# Nanobody mutations against a Halobacillus G39P-type domain

The target is a Halobacillus protein annotated as containing a replicative helicase inhibitor G39P N-terminal domain. The sequence used may represent just one domain.

Target sequence: MKREEAIEVLETISELYPQKFDITERVANMLIPKLLEMDYRGVMAKLSDFAVRSPFPPTIGEIAVYQPEENHHLEQMKVWEAEAAEVSDEIRQRFMDKLRSLAEEKSDES

Starting nanobody (VHH, 123 residues): QVQLQESGGGLVQAGGSLRLSCAASGQTSSLSSMGWFRQAPGKEREFVALILFRIRFSYYADSVQGRFTISRDNAETTVYLQMNSLKPEDTAVYYCAARALGFSVEAEGFDYWGQGTQVTVSS

Predicted starting complex, target first:
């Protein structure tokens, strides 16, 4: 998550647990680098679920959520490959022919 | 309702220092943060600094990091902006702003505004 999002997470915990999450700027600066490694949407969702179940503030570890962001492109390619495999051979061939003709149009700029 | 009054603006030479003050009055106990924005002629209003009251945390725009320091006097609900190593590009009208809930660095997220104080940095 971004630094601004990490600050928002800490502010949100303090709002959910008034007078129970009393941290200093030094403590906030120690926690922010760990939050930067996490997924904002996941952490906020987990914090929401945690707040319903506990009268005490969480540790950062109890709301930690990570996502493999560097693999997003690979996951998209796997989806396209799976979709191509589900079409009939005739439809698959027409799709491949269309992609081939688009690639030839771009290469005309030589 | 909250009223904000800035003071401390003026003319200063490059490399100099100024201290801005923002006094808040009214229902100030409900505020989550106070901060500073600035607007140079022909430019959009931009974020400078804020301080979050609950977690006692100061946040700065990259352009002022290390040169400006925001601080708070809890007893008077007064926020200060100490501006050091001033540059001509810091010339702007500086606005104090306050927010009741949560965190934001965008001007649209602030509920209360001062009238502004002029800061002019000569080369």
């Amino acid at each position: 998550m971004k630094r601004e999002e990490a600050i928002e997470v800490l502010e949100t915990i303090s709002e959910l647990y008034p007078q129970k999450f009393d941290i200093t700027e030094r403590v906030a600066n120690m926690l922010i680098p760990k939050l930067l490694e996490m997924d904002y949407r996941g952490v906020m969702a987990k914090l929401s679920d945690f707040a319903v179940r506990s009268p005490f503030p969480p540790t950062i570890g109890e709301i930690a959520v990570y996502q493999p962001e560097e693999n997003h492109h690979l996951e998209q390619m796997k989806v396209w490959e799976a979709e191509a495999a589900e079409v009939s051979d005739e439809i698959r061939q027409r799709f491949m022919d269309k992609l081939r003709s688009l690639a030839e149009e771009k290469s005309d700029e030589s | 309702q909250v009223q904000l009054q800035e003071s401390g603006g003026g003319l200063v030479q490059a490399g100099g220092s100024l201290r801005l003050s923002c006094a808040a009055s009214g229902q100030t106990s409900s505020l989550s943060s106070m901060g500073w924005f600035r607007q140079a002629p022909g430019k959009e209003r931009e974020f400078v600094a804020l301080i979050l009251f609950r977690i006692r945390f100061s946040y700065y725009a990259d352009s002022v990091q290390g040169r400006f320091t925001i601080s708070r006097d809890n007893a008077e609900t007064t926020v200060y902006l100490q501006m050091n190593s001033l540059k001509p590009e810091d010339t702007a009208v500086y606005y104090c702003a306050a927010r009741a809930l949560g965190f934001s660095v965008e001007a649209e997220g602030f509920d209360y505004w001062g009238q502004g104080t002029q800061v002019t940095v000569s080369s």

The site comprises helical target residues between Arg3 and Ile32, including several glutamates and aliphatic side chains, and the loop from Phe21 to Thr24. The nanobody approaches it through CDR2 and CDR3. Numbering is sequential along each chain and follows no antibody scheme.

All structures and outcomes described here are model predictions, unverified by experiment. Each round mutates the best design so far, termed the baseline, and is compared with it.

## Round 1: L101S

The L101S variant, modelled in complex with the target, is seemingly a stronger binder. In CDR3, Leu101 rests against target Glu15, whereas serine only grazes it. A small polar residue may suit this charged surface better than a hydrophobic one, although no new bond from serine explains the gain. L101S enters the baseline.

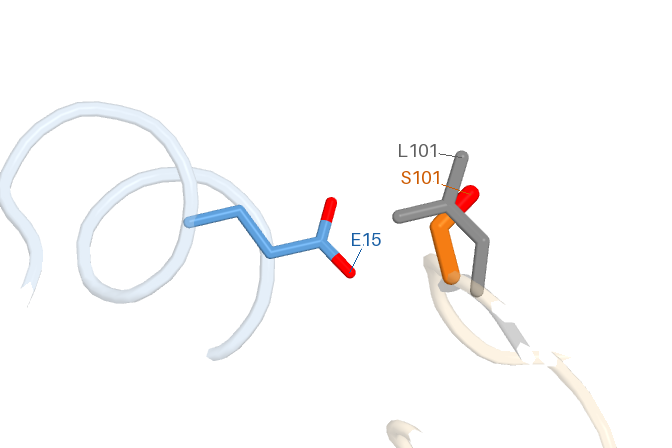
L101S beside target Glu15, with the old side chain in gray, the new one in orange and target residues in blue. Each close-up shows one of several predicted models, with close polar atoms joined by dashes; only those that persist from model to model count as bonds in the text.

## Round 2: Y59D

Predicted binding after Y59D deteriorates sharply. Tyr59 in CDR2 hydrogen-bonds to target Glu4 and lies against Glu4 and Ile7. With aspartate, the model finds no reliable pose, plausibly because a carboxylate repels Glu4 and cannot replace the ring's packing.

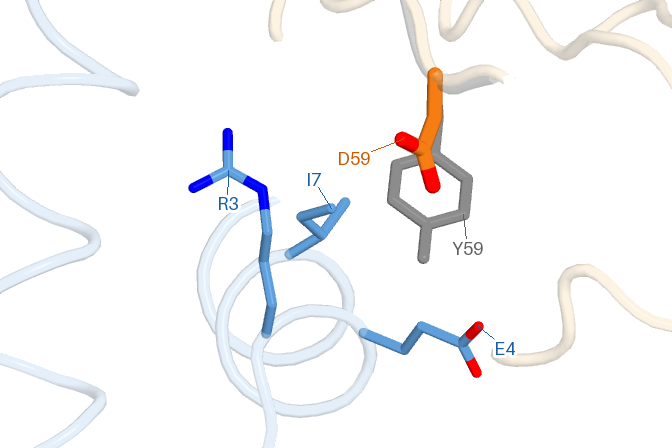
Y59D overlaid on the baseline pose, with target Arg3, Glu4 and Ile7.

## Round 3: L52K

Relative to the baseline, L52K greatly lowers predicted affinity. Leu52 in CDR2 sits against target Glu11. Although lysine offers a complementary charge, the variant has no dependable placement. The position may need compact nonpolar packing more than a charge partner.

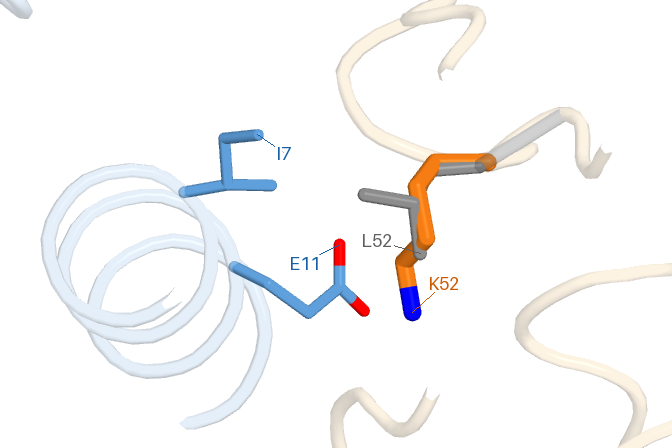
L52K overlaid on the baseline pose, with target Ile7 and Glu11.

## Round 4: L52D/F57E

Following L52D/F57E, the nanobody is expected to bind much less tightly. Leu52 contacts target Glu11, while Phe57, also in CDR2, covers target Ile7, Glu25, Ala28 and Ile32. The variant yields no credible pose. Both mutations replace hydrophobic packing with negative charge near a glutamate, so either could be responsible.

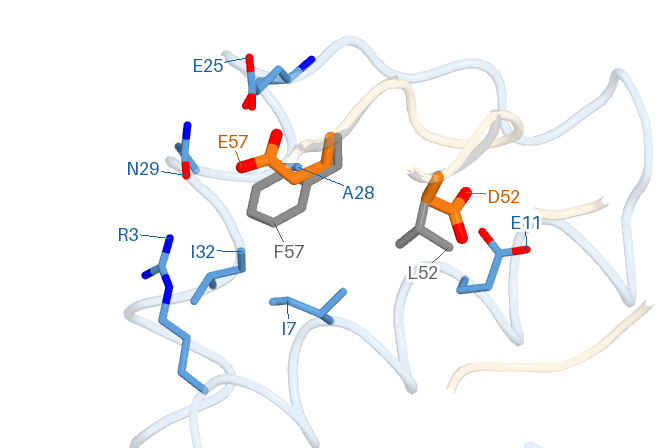
L52D/F57E overlaid on the baseline pose, with target residues including Ile7, Glu11, Glu25 and Ile32.

## Round 5: F57N

The modelled F57N variant appears to be a far weaker binder. Replacing the ring that covers target Ile7, Ala28 and Ile32 leaves the binding mode uncertain. Asparagine is neutral, which suggests that polarity alone, without added charge, is poorly tolerated on this hydrophobic patch.

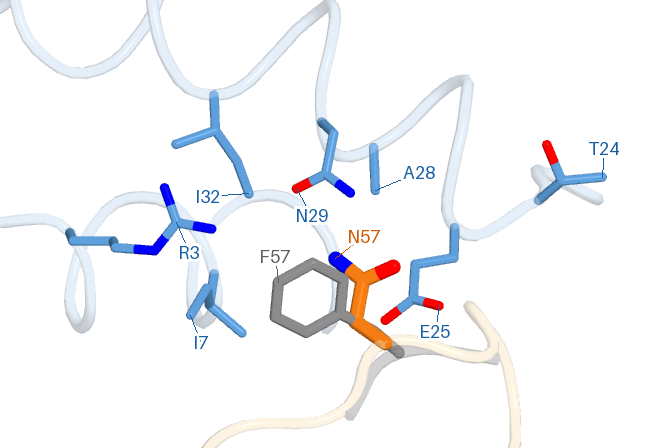
F57N overlaid on the baseline pose, with target residues including Ile7, Glu25, Ala28 and Ile32.

## Round 6: S32E

Computed binding after S32E deteriorates substantially. Ser32 in CDR1 makes only marginal contact with target Glu11 and Glu15. Glutamate places a like charge near both, and binder Arg54 loses its salt bridges to them. Repulsion from a peripheral position thus appears able to disrupt a neighbouring interaction.

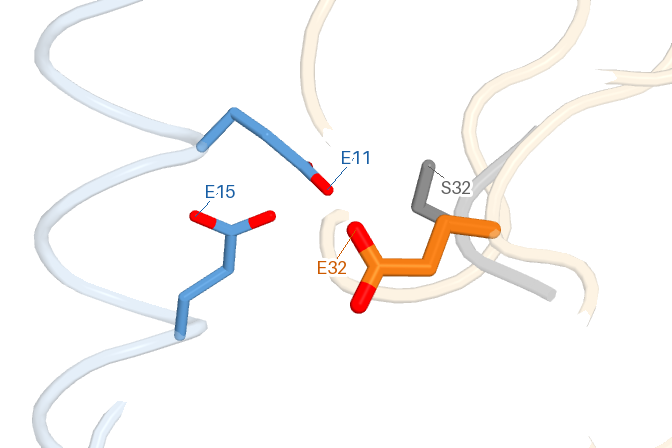
S32E with target Glu11 and Glu15.

## Round 7: R54N/G102K

R54N/G102K lowers predicted affinity far below the baseline. Arg54 in CDR2 forms salt bridges with target Glu11 and Glu15 and touches Ser14, while the backbone of Gly102 in CDR3 hydrogen-bonds to Glu15. The variant cannot be placed reliably. Asparagine removes the charge and lysine may crowd the backbone contact, but this round does not separate the effects.

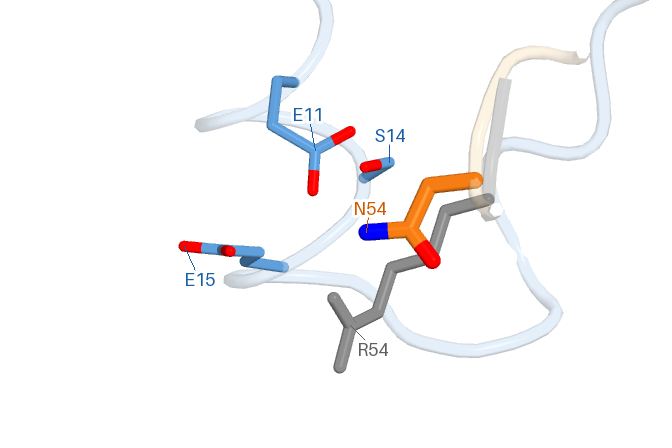
R54N from the double mutant, overlaid on the baseline pose, with target Glu11, Ser14 and Glu15.

## Round 8: Y59H

Following Y59H, the nanobody is predicted to bind more tightly. Like tyrosine, histidine hydrogen-bonds to target Glu4 and packs against Glu4 and Ile7. Elsewhere, binder Arg54 loses its salt bridge to Glu15 and binder Arg56 its contact with Thr24. The smaller ring may fit better, but the contacts do not explain the gain. Y59H is carried forward.

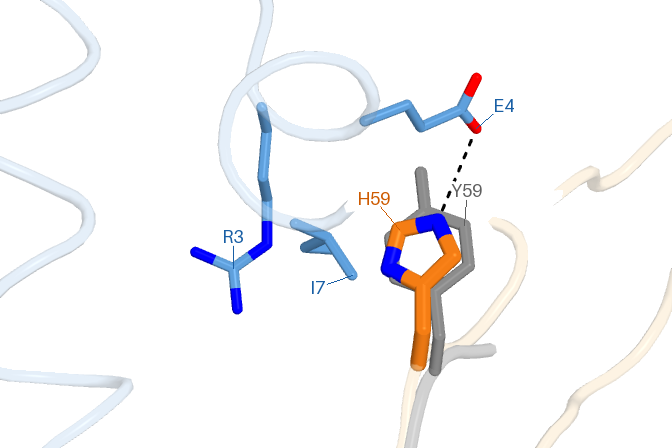
Y59H with target Arg3, Glu4 and Ile7.

## Round 9: R56S/F57V

In the modelled complex, R56S/F57V is seemingly a stronger binder. Ser56 in CDR2 gives up arginine's salt bridge to target Asp22, keeps the hydrogen bond to the Ile23 backbone and lies against Thr24 and Glu25. Val57 retains contact with target Ile7 and Ile32 but no longer reaches Glu25 or Ala28.

Nearby, binder Arg54 gains a backbone-to-backbone hydrogen bond with target Ile23 and loses its packing against Ser14. Binder Ile55 now touches Glu11, and the backbone hydrogen bond of binder Ser58 switches from Glu25 to Arg3. Smaller side chains may let CDR2 settle more favorably, though neither mutation can be credited alone. Both join the baseline.

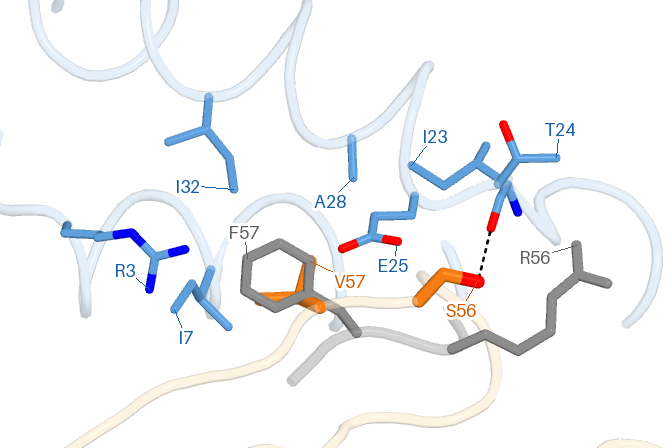
R56S/F57V with target residues including Ile7, Ile23, Thr24, Glu25 and Ile32.

## Round 10: H59Y

Predicted binding after the reversion H59Y deteriorates. In the current baseline, His59 hydrogen-bonds to both target Arg3 and Glu4. Tyrosine keeps the Glu4 bond and the packing but not the Arg3 bond. Binder Ser58 also loses Arg3, and binder Val105 leaves Glu4. An imidazole, able to donate and accept hydrogen bonds within a small ring, seems better matched to these opposite charges.

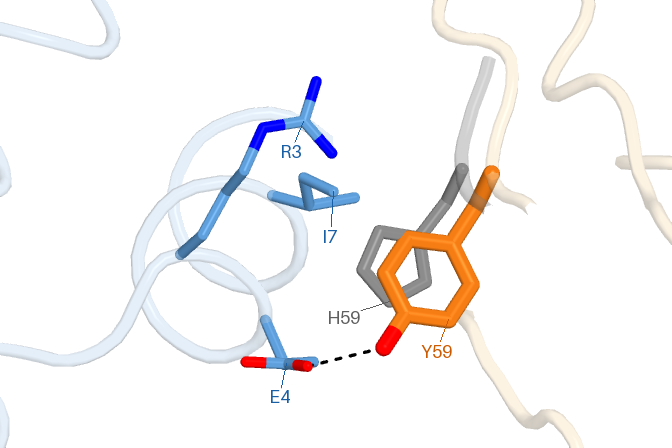
H59Y with target Arg3, Glu4 and Ile7.

## Round 11: R54K/I55G

Against the baseline, R54K/I55G markedly lowers computed affinity. Arg54 pairs with target Glu11 and hydrogen-bonds to Ser14 and the Ile23 backbone, while Ile55 in CDR2 packs against Leu10, Glu11 and Ile23. Neither replacement holds a stable contact. Retaining positive charge is insufficient here, although glycine's lost packing and added flexibility could account for the result.

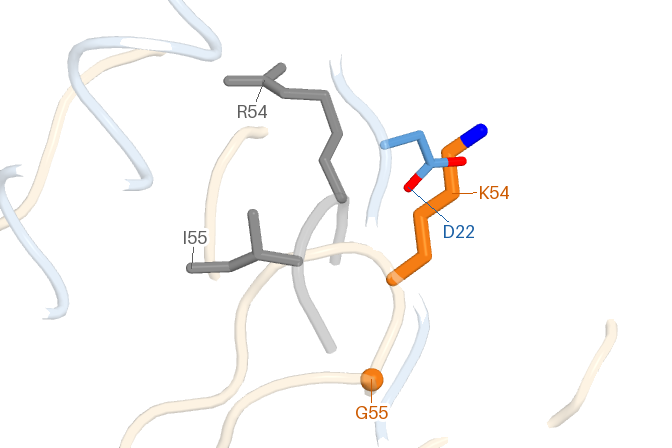
R54K/I55G with the baseline binder overlaid on the new pose, showing target Asp22.

## Round 12: F103H

Following F103H, the nanobody is expected to bind far less tightly. Phe103 in CDR3 lies along the target helix over Glu4, Ile7, Glu8 and Glu11. Histidine gives no trustworthy pose. Despite the surrounding charges, this position probably needs a broad nonpolar face to cover Ile7 and the aliphatic parts of the glutamates.

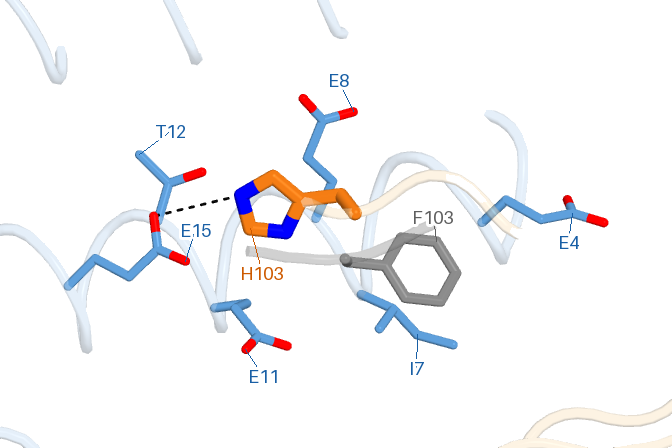
F103H with target residues including Glu4, Ile7, Glu8 and Glu11.

## Round 13: S56W

The S56W variant, as modelled, is a much weaker binder. Tryptophan keeps contact with target Glu25 but loses serine's hydrogen bond to the Ile23 backbone and its contact with Thr24. The indole is probably too bulky to let the two loops lie close together.

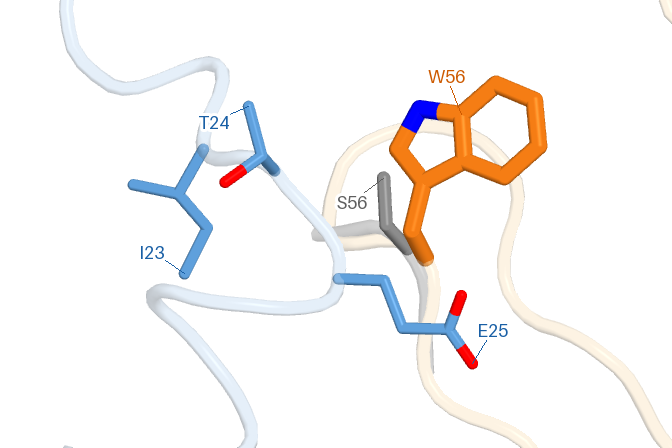
S56W with target Ile23, Thr24 and Glu25.

## Round 14: I55L/S101T

Computed binding after I55L/S101T deteriorates steeply. Leu55 contacts target Leu10, Glu11 and Ile23 as isoleucine does, and Thr101, like serine, only brushes Glu15. However, binder Arg54 and Ser56 lose their hydrogen bonds to the Ile23 backbone, and binder Leu52 shifts from Glu11 to Ile7. Altered branching at position 55 may displace CDR2, but a contribution from Thr101 cannot be excluded.

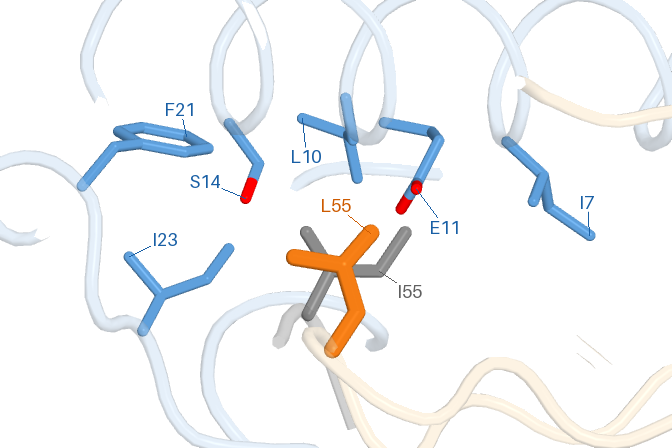
I55L from the double mutant, with target residues including Leu10, Glu11 and Ile23.

## Round 15: I55E

I55E takes predicted affinity far below the baseline. With glutamate replacing the isoleucine that meets target Leu10, Glu11 and Ile23, no convincing pose emerges. Burying a carboxylate against nonpolar residues and beside another acid is likely to be costly.

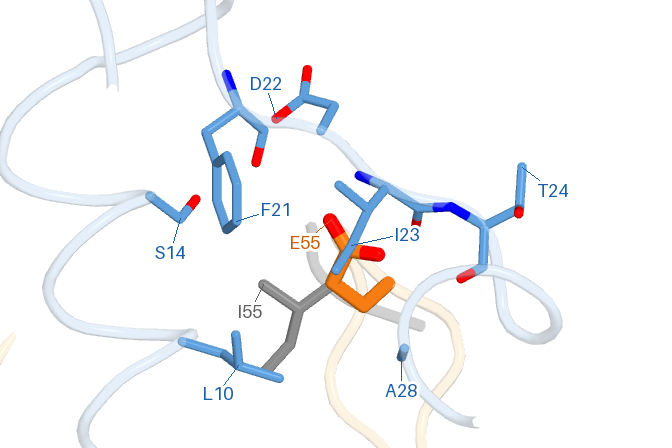
I55E overlaid on the baseline pose, with target residues including Leu10, Phe21 and Ile23.

## Round 16: I55W

Following I55W, the nanobody is predicted to bind less tightly. Tryptophan keeps isoleucine's contacts, extends to target Glu25 and Ala28, and hydrogen-bonds to the Ile23 backbone. Yet binder Arg54 and Ser56 lose their own bonds to that backbone, and Arg54 its bond to Ser14. The wider contact apparently fails to compensate for disturbing its neighbours.

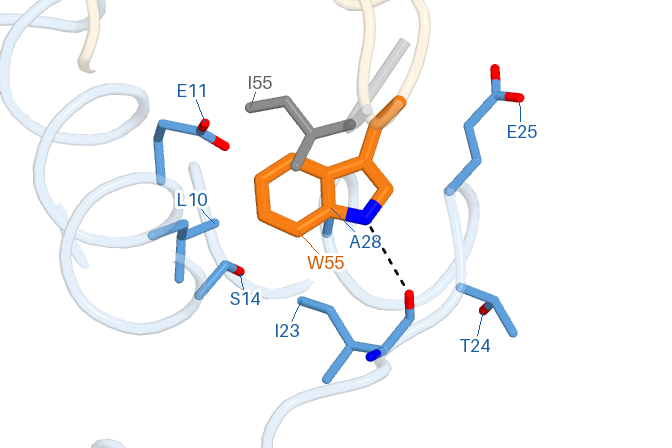
I55W with the baseline binder overlaid on the new pose, showing target residues including Leu10, Ile23, Glu25 and Ala28.

## Round 17: R54N

Modelled with the target, the R54N variant is seemingly a far weaker binder. Arginine's salt bridge to target Glu11 and hydrogen bonds to Ser14 and Ile23 give way to glancing contacts, and binder Leu52 also loses Glu11. Asparagine appears to lack the necessary reach and charge. This mutation alone could therefore account for the result of round 7, leaving the effect of G102K unknown.

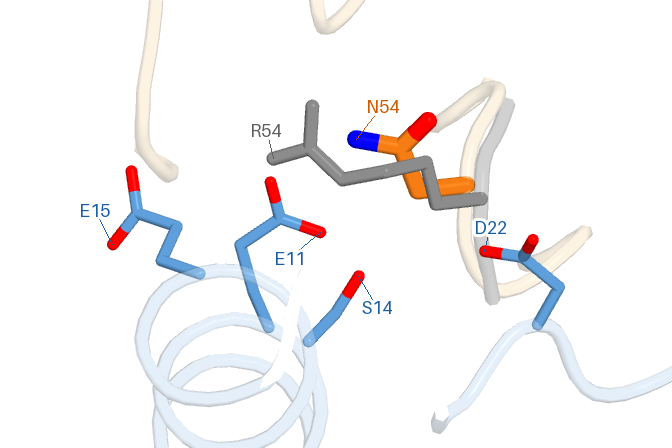
R54N with target Glu11, Ser14, Glu15 and Asp22.

## Round 18: S56R/H59Y

Predicted binding after S56R/H59Y deteriorates strongly. Arg56 restores the salt bridge to target Asp22 and keeps serine's contacts, while Tyr59 lacks histidine's bond to Arg3. Binder Arg54 loses its hydrogen bonds to Ser14 and Ile23, and binder Val105 leaves Glu4. The decline exceeds that for H59Y alone, suggesting that Arg56 adds a cost in this background despite its salt bridge.

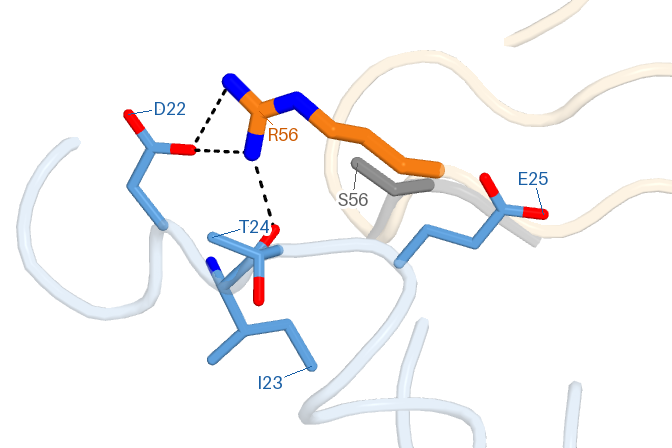
S56R from the double mutant, with target Asp22, Ile23, Thr24 and Glu25.

## Final design: R56S/F57V/Y59H/L101S

The best design overall is the baseline established in round 9. Its interface is modelled with confidence, and it is predicted to bind far better than the starting nanobody.

Final sequence: QVQLQESGGGLVQAGGSLRLSCAASGQTSSLSSMGWFRQAPGKEREFVALILFRISVSHYADSVQGRFTISRDNAETTVYLQMNSLKPEDTAVYYCAARASGFSVEAEGFDYWGQGTQVTVSS

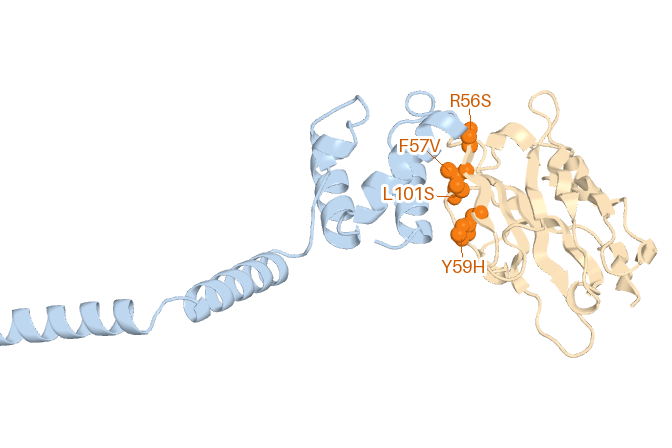
The final complex, with the target in pale blue, the binder in pale orange and side chains that differ from the start as orange spheres.

## What the predictions favor at this site

The predictions favor a closely fitted CDR2 that combines hydrophobic packing with hydrogen bonds to the target loop. Binder position 54 prefers arginine, long and charged enough to engage target Glu11 and Ser14 while its backbone pairs with Ile23. Position 55 prefers isoleucine against Leu10 and Ile23, and position 56 a small residue such as serine that preserves the bond to the Ile23 backbone. Position 57 needs a nonpolar side chain over Ile7 and Ile32, with valine sufficient alongside Ser56. Leu52 supports the Glu11 contact, the Ser58 backbone meets Arg3, and histidine at 59 links Arg3 and Glu4.

In CDR3, the favored arrangement has Phe103 across the target helix, Val105 against Glu4, the Gly102 backbone bonded to Glu15, and a small polar residue at 101.

The models disfavor acidic residues near the target's glutamates, as at binder positions 32, 55 and 59, polar replacements at 52, 57 and 103, and bulk at 55 or 56. An added salt bridge or broader contact is not expected to help if it costs the hydrogen bonds that hold CDR2 against the target's Ile23 backbone.